Designing a minibinder against the ribonuclease P protein component

The surface this binder covers is the face of a beta sheet, with a nonpolar centre and a rim of helices and loops rich in arginine and lysine. It belongs to the ribonuclease P protein component from Chloroflexota.

Target sequence: MQKRHRLRKSKDFAAARREGKSWADRMLVLVARRTDNECSRFGFSVSKRVGNAVVRNRIKRRLKEAARTEYLPRLSESWDLVVIARKDAANADYHRLNRSLRRLFRRAKIIDDRANRQTANSGAGSSVNVSPASSSPASSSPK

The starting binder, three helices in 63 residues: MSPAQIERARRLRRRALEEYKDDPIVRAPIKGIFAAALESGKAEDMALYIAFLEKLLGLADQQ

In silico complex, binder last:
């Protein structure tokens, strides 16, 4: 991953800390903050509970690859992002880590779910038995 | 904020800092969000901090 997309300095990490929100599943914790920087930046960490250095480096490498290839190109805004692998990540292959990361990015509204059933599904959320414009104003019977 | 809430946050913070003792990427939000919550004095900010620590330590996600 290119240097401009890495969180490297302690000052950069400090800025991410003040306004960040977090999401988690069994394997990963995501800390995310929107920024006005010219590009998004990632920091990666793997809990010592995941395993020895070989295991931790493998998990970190897989997370970096997913972020670089799958998610960095899909960011429409600038973010500071910290991805932390927890102990349940120890046995995860690339596919499981990628699915977890995608889920967290969607929950944080960092990426668009365009690859999903958008054409079939975009209207399903509007229950037609609700008249949004009417303001239900049924209450307006009398004057 | 209650003294009990602050003490819980301090205990969880110490556990998280020990788990990530060699990881400046994680230690920064552990320290900085705590400082911000103390500065604000708001109970809800400290509660959000505690929830963050519980996520890091695996206490909030059913194991």
């Amino acid at each position: 991953m290119q240097k401009r997309h890495r969180l490297r300095k302690s000052k950069d990490f400090a800025a991410a800390r003040r306004e960040g929100k977090s999401w988690a599943d069994r394997m990963l914790v995501l800390v995310a903050r929107r920024t006005d920087n010219e590009c998004s930046r990632f920091g990666f960490s793997v809990s010592k509970r995941v395993g020895n250095a070989v295991v931790r480096n493998r998990i970190k490498r897989r997370l970096k690859e997913a972020a670089r290839t799958e998610y960095l190109p899909r960011l429409s805004e600038s973010w500071d992002l910290v991805v932390i692998a927890r102990k349940d990540a120890a046995n995860a292959d690339y596919h499981r880590l990628n699915r977890s990361l995608r889920r967290l990015f969607r929950r944080a509204k960092i990426i668009d779910d365009r690859a999903n059933r958008q054409t079939a599904n975009s209207g399903a959320g509007s229950s037609v038995n609700v008249s949004p414009a009417s303001s239900s104003p049924a209450s307006s019977s009398p004057k | 904020m209650s003294p009990a809430q602050i003490e819980r946050a301090r205990r969880l913070r110490r556990r998280a800092l020990e788990e990530y003792k060699d990881d400046p990427i994680v230690r920064a939000p552990i320290k900085g969000i705590f400082a911000a919550a103390l500065e604000s004095g708001k109970a809800e900010d400290m509660a959000l901090y505690i929830a963050f620590l519980e996520k890091l330590l695996g206490l909030a996600d059913q194991q």

All structures here are models, and all effects on binding are predicted from them rather than measured. Each variant is made from and compared with the best design so far, called the template.

What happens with Phe52Asp, which replaces a ring in binder helix 3 that rests on target Val31? The variant ranks worse and is set aside. It cannot be placed reliably on the target, probably because a carboxylate is costly to bury against valine.

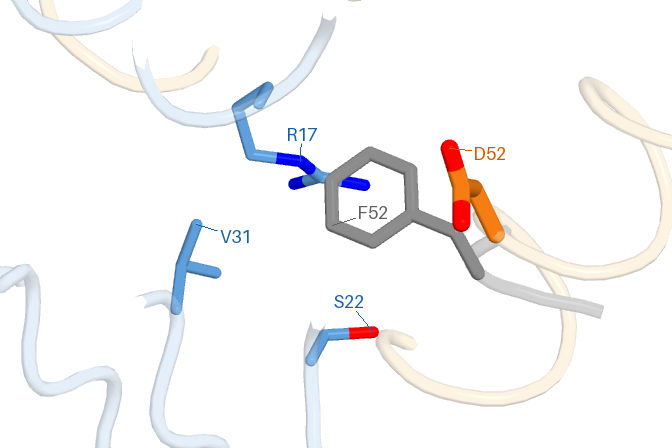
Phe52Asp, with the old side chain gray, the new one orange, and target Arg17, Ser22 and Val31 blue. Throughout, dashed lines are the polar contacts of just the one model drawn; the text counts only contacts that most of the models share.

Glu19 in binder helix 1 hydrogen bonds to target Ser47 and lies against target Arg49, forming a salt bridge. What does Glu19Gln do? It is predicted to be neutral, so the template stays. Glutamine only grazes Arg49, and the binder shifts: its Tyr20 leaves Ser47, while its Ile33 and Phe52 reach target Gly20 and Ser22. These gains may offset the losses.

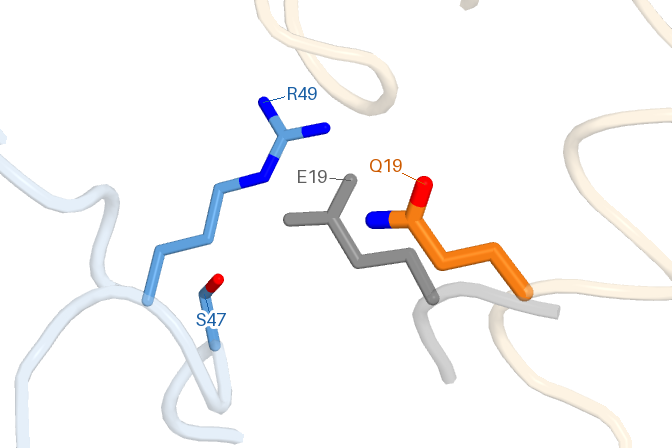
Glu19Gln beside target Ser47 and Arg49.

How does Pro29Lys fare, at a helix 2 position with no steady target contact? The mutation is predicted to be very harmful and is dropped. No dependable binding arrangement emerges. Proline may shape this part of the helix, or a long, charged side chain may not fit near the sheet.

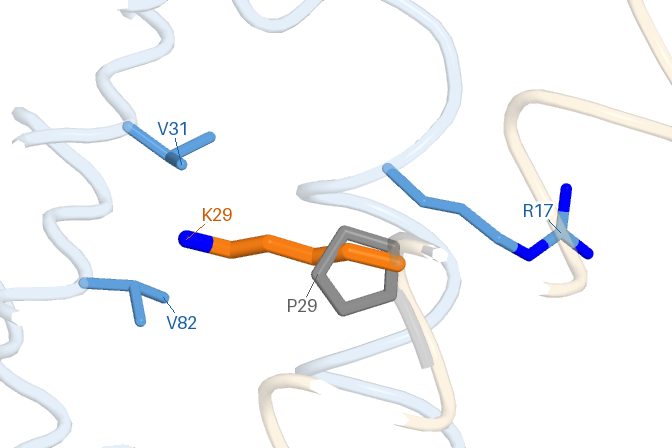
Pro29Lys overlaid on the template pose, with target Arg17, Val31 and Val82.

What if Glu19Ser shortens the binder side chain that reaches target Ser47 and Arg49? Predicted affinity decreases, and glutamate stays. The binder's placement becomes uncertain. Since uncharged glutamine is tolerated, the likely problem is serine's shorter reach or its weaker preference for helices.

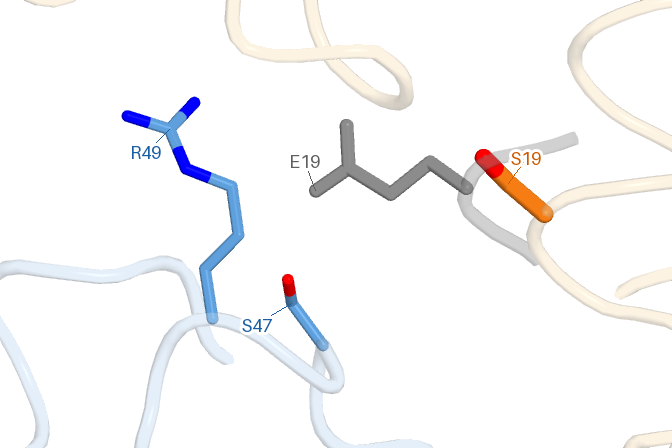
Glu19Ser beside target Ser47 and Arg49.

Gly58, in the loop after binder helix 3, just brushes target Arg86. What comes of adding a side chain with Gly58Gln? This variant ranks far worse and is discarded. It has no convincing docked structure, perhaps because the loop needs a backbone turn that glycine makes more easily than other residues.

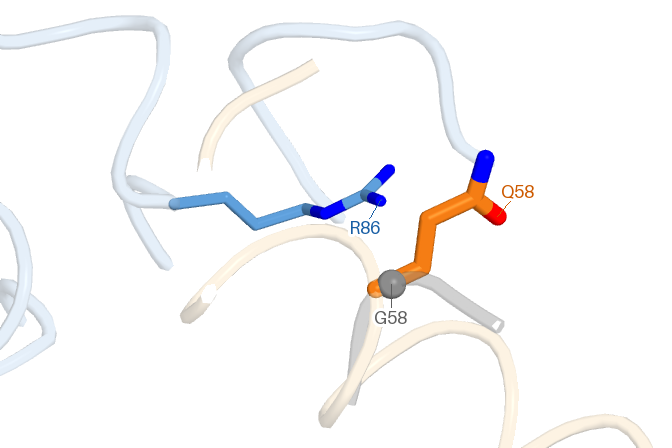
Gly58Gln overlaid on the template pose, with target Arg86.

Ala60, in the same binder loop, makes no lasting contact with the target. How does Ala60Asp compare? It is predicted to be beneficial and enters the template. Asp60 forms a salt bridge with target Arg86, while binder Pro29 and Lys55 gain contacts with target Phe13 and Val29. Pairing with a positive charge on the rim is the likely benefit.

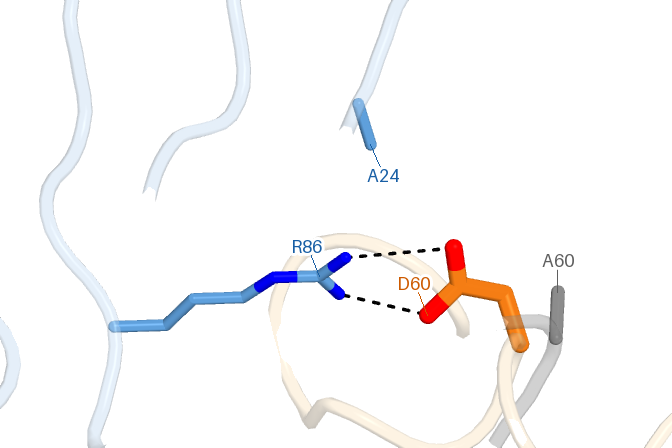
Ala60Asp with target Ala24 and Arg86.

What is the effect of Ala28Ile, which enlarges a helix 2 residue now sitting against target Ser10? The ranking hardly moves, and alanine is kept. Isoleucine touches target Lys9 and Phe13, but binder Pro29 loses Phe13, so one contact seems to be traded for another.

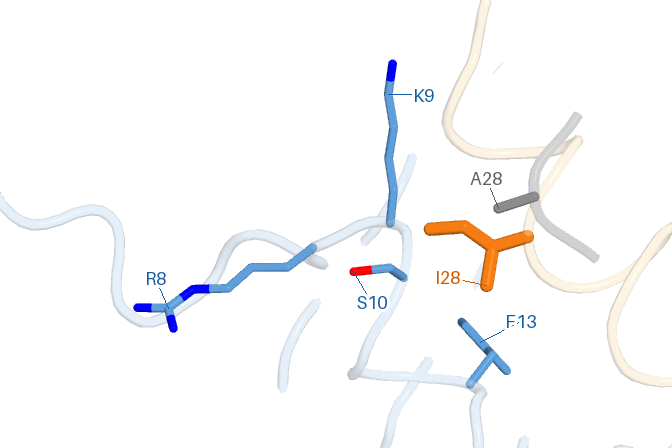
Ala28Ile with target Arg8, Lys9, Ser10 and Phe13.

Asp23, in the loop between binder helices 1 and 2, lies against target Ser45 and hydrogen bonds to it and to the backbone of target Val46. What follows from Asp23Gln? Predicted affinity increases, and this variant becomes the template. Gln23 keeps only the Ser45 hydrogen bond, but binder Pro24, Ile25 and Ile33 gain contacts with target Ser10, Phe44 and Gly20, and binder Lys21 no longer sits near the like charge of target Lys48. Better seating and less repulsion may outweigh the lost hydrogen bonds, which include those from binder Glu19 and Lys55 to target Ser47 and Ser22.

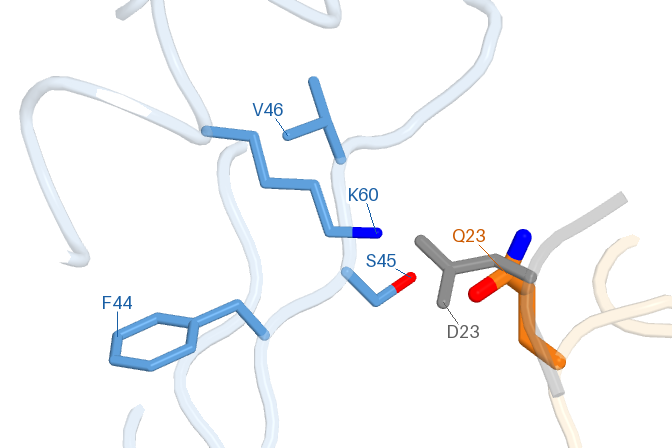
Asp23Gln with target Phe44, Ser45, Val46 and Lys60.

Where does Tyr20Val rank, given that this helix 1 tyrosine leans on target Ile84? It ranks far worse, so tyrosine remains. The models settle on no clear complex. Valine is nonpolar too, but it probably cannot span the gap that the ring fills.

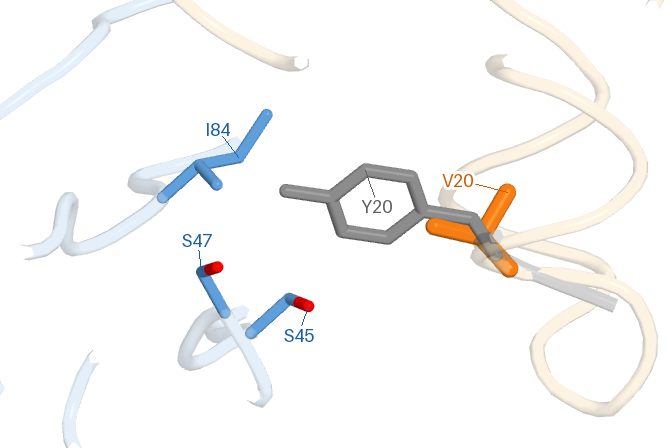
Tyr20Val overlaid on the template pose, with target Ser45, Ser47 and Ile84.

Binder Glu19 still forms its salt bridge with target Arg49. What does reversing the charge with Glu19Arg do? The mutation is predicted to be strongly deleterious and is not kept. Arg19 lies against Arg49, binder Lys55 comes close to target Arg86, and binder Pro24 loses target Ser10. Repulsion within those two positive pairs probably explains why reversing this charge costs more than removing it.

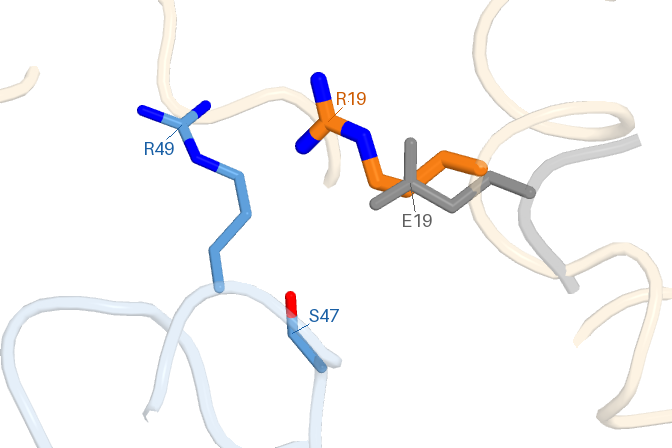
Glu19Arg beside target Ser47 and Arg49.

What about Lys31Ile, at a helix 2 position that has no consistent partner on the target? It is predicted to be harmful, and lysine is retained. Isoleucine finds no partner either, and binder Ile25 loses target Phe44. The contacts offer no clear cause for this indirect effect.

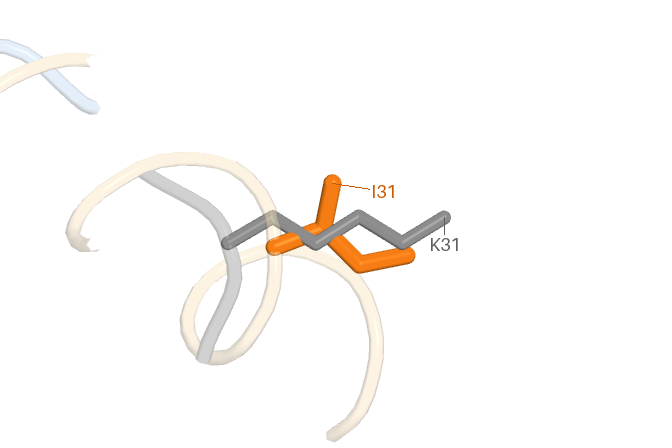
Lys31Ile, with no target residue near enough to draw.

Leu56 in binder helix 3 nestles against target Val29 and Ile84. How does Leu56Met do? Predicted affinity decreases sharply, leaving the template unchanged. Methionine touches the same two residues, and binder Pro24 loses target Ser10. That hardly explains so large an effect, though branched leucine may fit more snugly than flexible methionine.

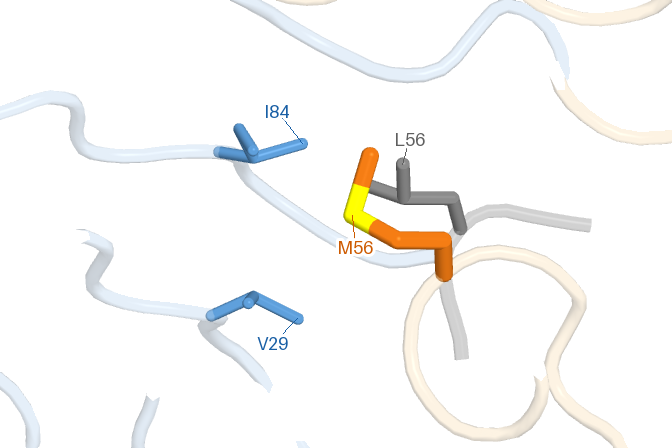
Leu56Met with target Val29 and Ile84.

Lys55, also in binder helix 3, touches target Ala24 and Arg86 and hydrogen bonds to Arg86 through its own backbone. What results from Lys55Ala? The mutation is predicted to be helpful and is carried forward. Alanine keeps both the backbone bond and the contact with Arg86, although the Ala24 contact goes and binder Ile25 loses target Phe44. The gain plausibly comes from removing a positive charge beside the arginine.

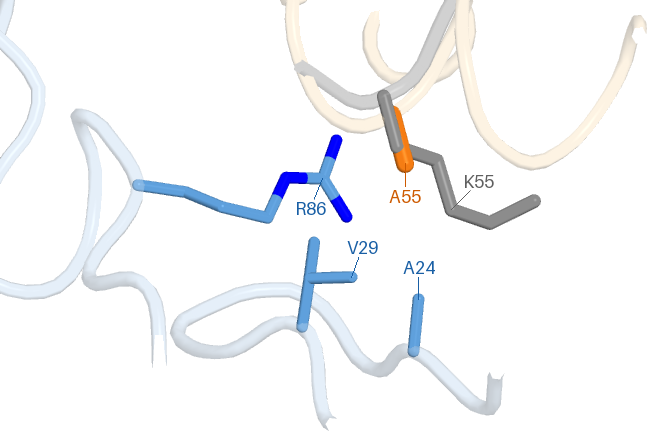
Lys55Ala with target Ala24, Val29 and Arg86.

What if Gln23Phe puts a ring at the binder loop position that hydrogen bonds to target Ser45? The variant ranks far worse, and glutamine stays. No reliable complex is modelled. Phenylalanine's side chain cannot make that hydrogen bond, and its bulk may crowd the target strand.

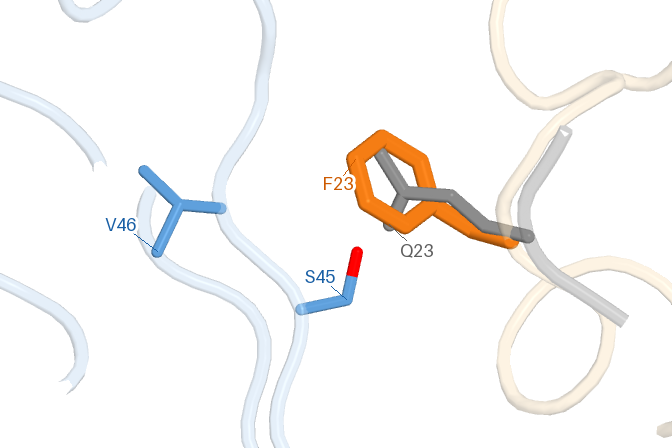
Gln23Phe overlaid on the template pose, with target Ser45 and Val46.

Val26 in binder helix 2 contacts target Ile84. How does the larger side chain of Val26Phe fare? It is predicted to be highly deleterious and is left out. The binder's position is no longer well defined, which suggests there is too little room for a ring against the sheet.

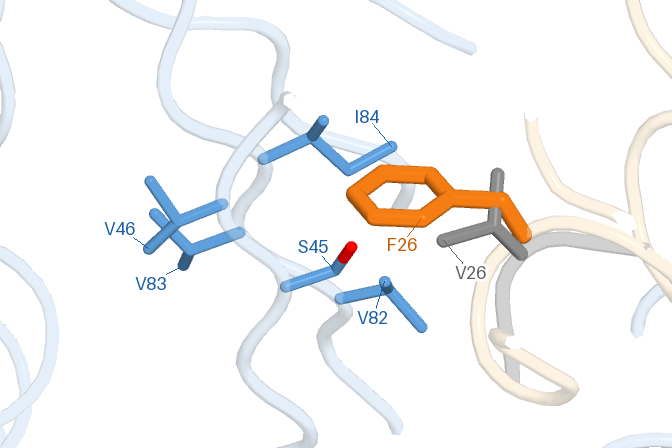
Val26Phe overlaid on the template pose, with target Ser45, Val46, Val82, Val83 and Ile84.

What does Leu56Phe do where the binder's leucine meets target Val29 and Ile84? Predicted affinity decreases greatly, so leucine is kept. This variant has no trustworthy placement on the target. Taken with the methionine result, it suggests that the site selects for shape as well as nonpolar character.

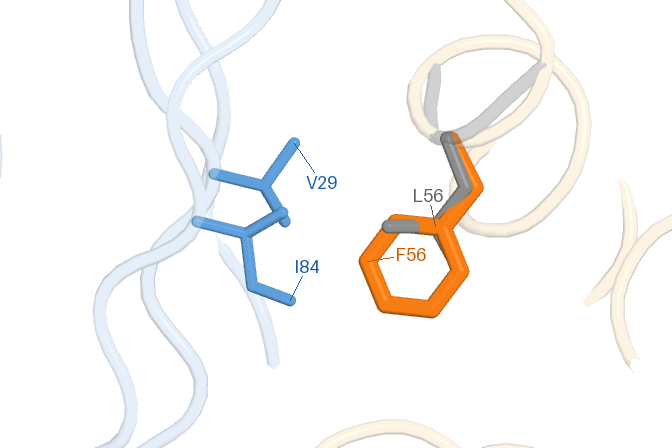
Leu56Phe overlaid on the template pose, with target Val29 and Ile84.

The best design overall carries Asp23Gln, Lys55Ala and Ala60Asp. It ranks far better than the start, and its interface is predicted with confidence.

Its sequence: MSPAQIERARRLRRRALEEYKDQPIVRAPIKGIFAAALESGKAEDMALYIAFLEALLGLDDQQ

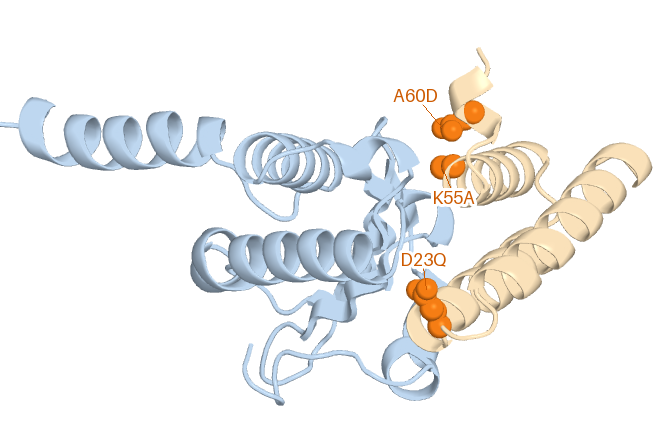
The final complex, with the target pale blue, the binder pale orange, and the side chains that differ from the start as orange spheres.

The predictions favor a binder that covers this target's sheet with closely fitted, largely nonpolar side chains. Binder Tyr20, Val26 and Leu56 gather around target Ile84, binder Phe52 covers target Val29 and Val31, and binder Ile25 and Pro29 extend the patch to target Val82 and Phe13. Among the residues compared, the preference is for rings at binder positions 20 and 52, compact valine at 26 and leucine at 56.

Around the rim, the predictions favor acidic partners for the target's positive charges: binder Glu19 for Arg49, Asp22 for Lys48 and Asp60 for Arg86, although glutamine is tolerated at 19. They also favor glutamine at binder position 23, hydrogen bonding to target Ser45, and small, uncharged alanine at 55, whose backbone engages target Arg86. They disfavor positive charges facing the target's arginines, charges in the nonpolar patch, and phenylalanine at binder positions 23, 26 or 56. They also favor keeping binder Pro29, Lys31 and Gly58, since a residue can matter even when it shows little direct contact.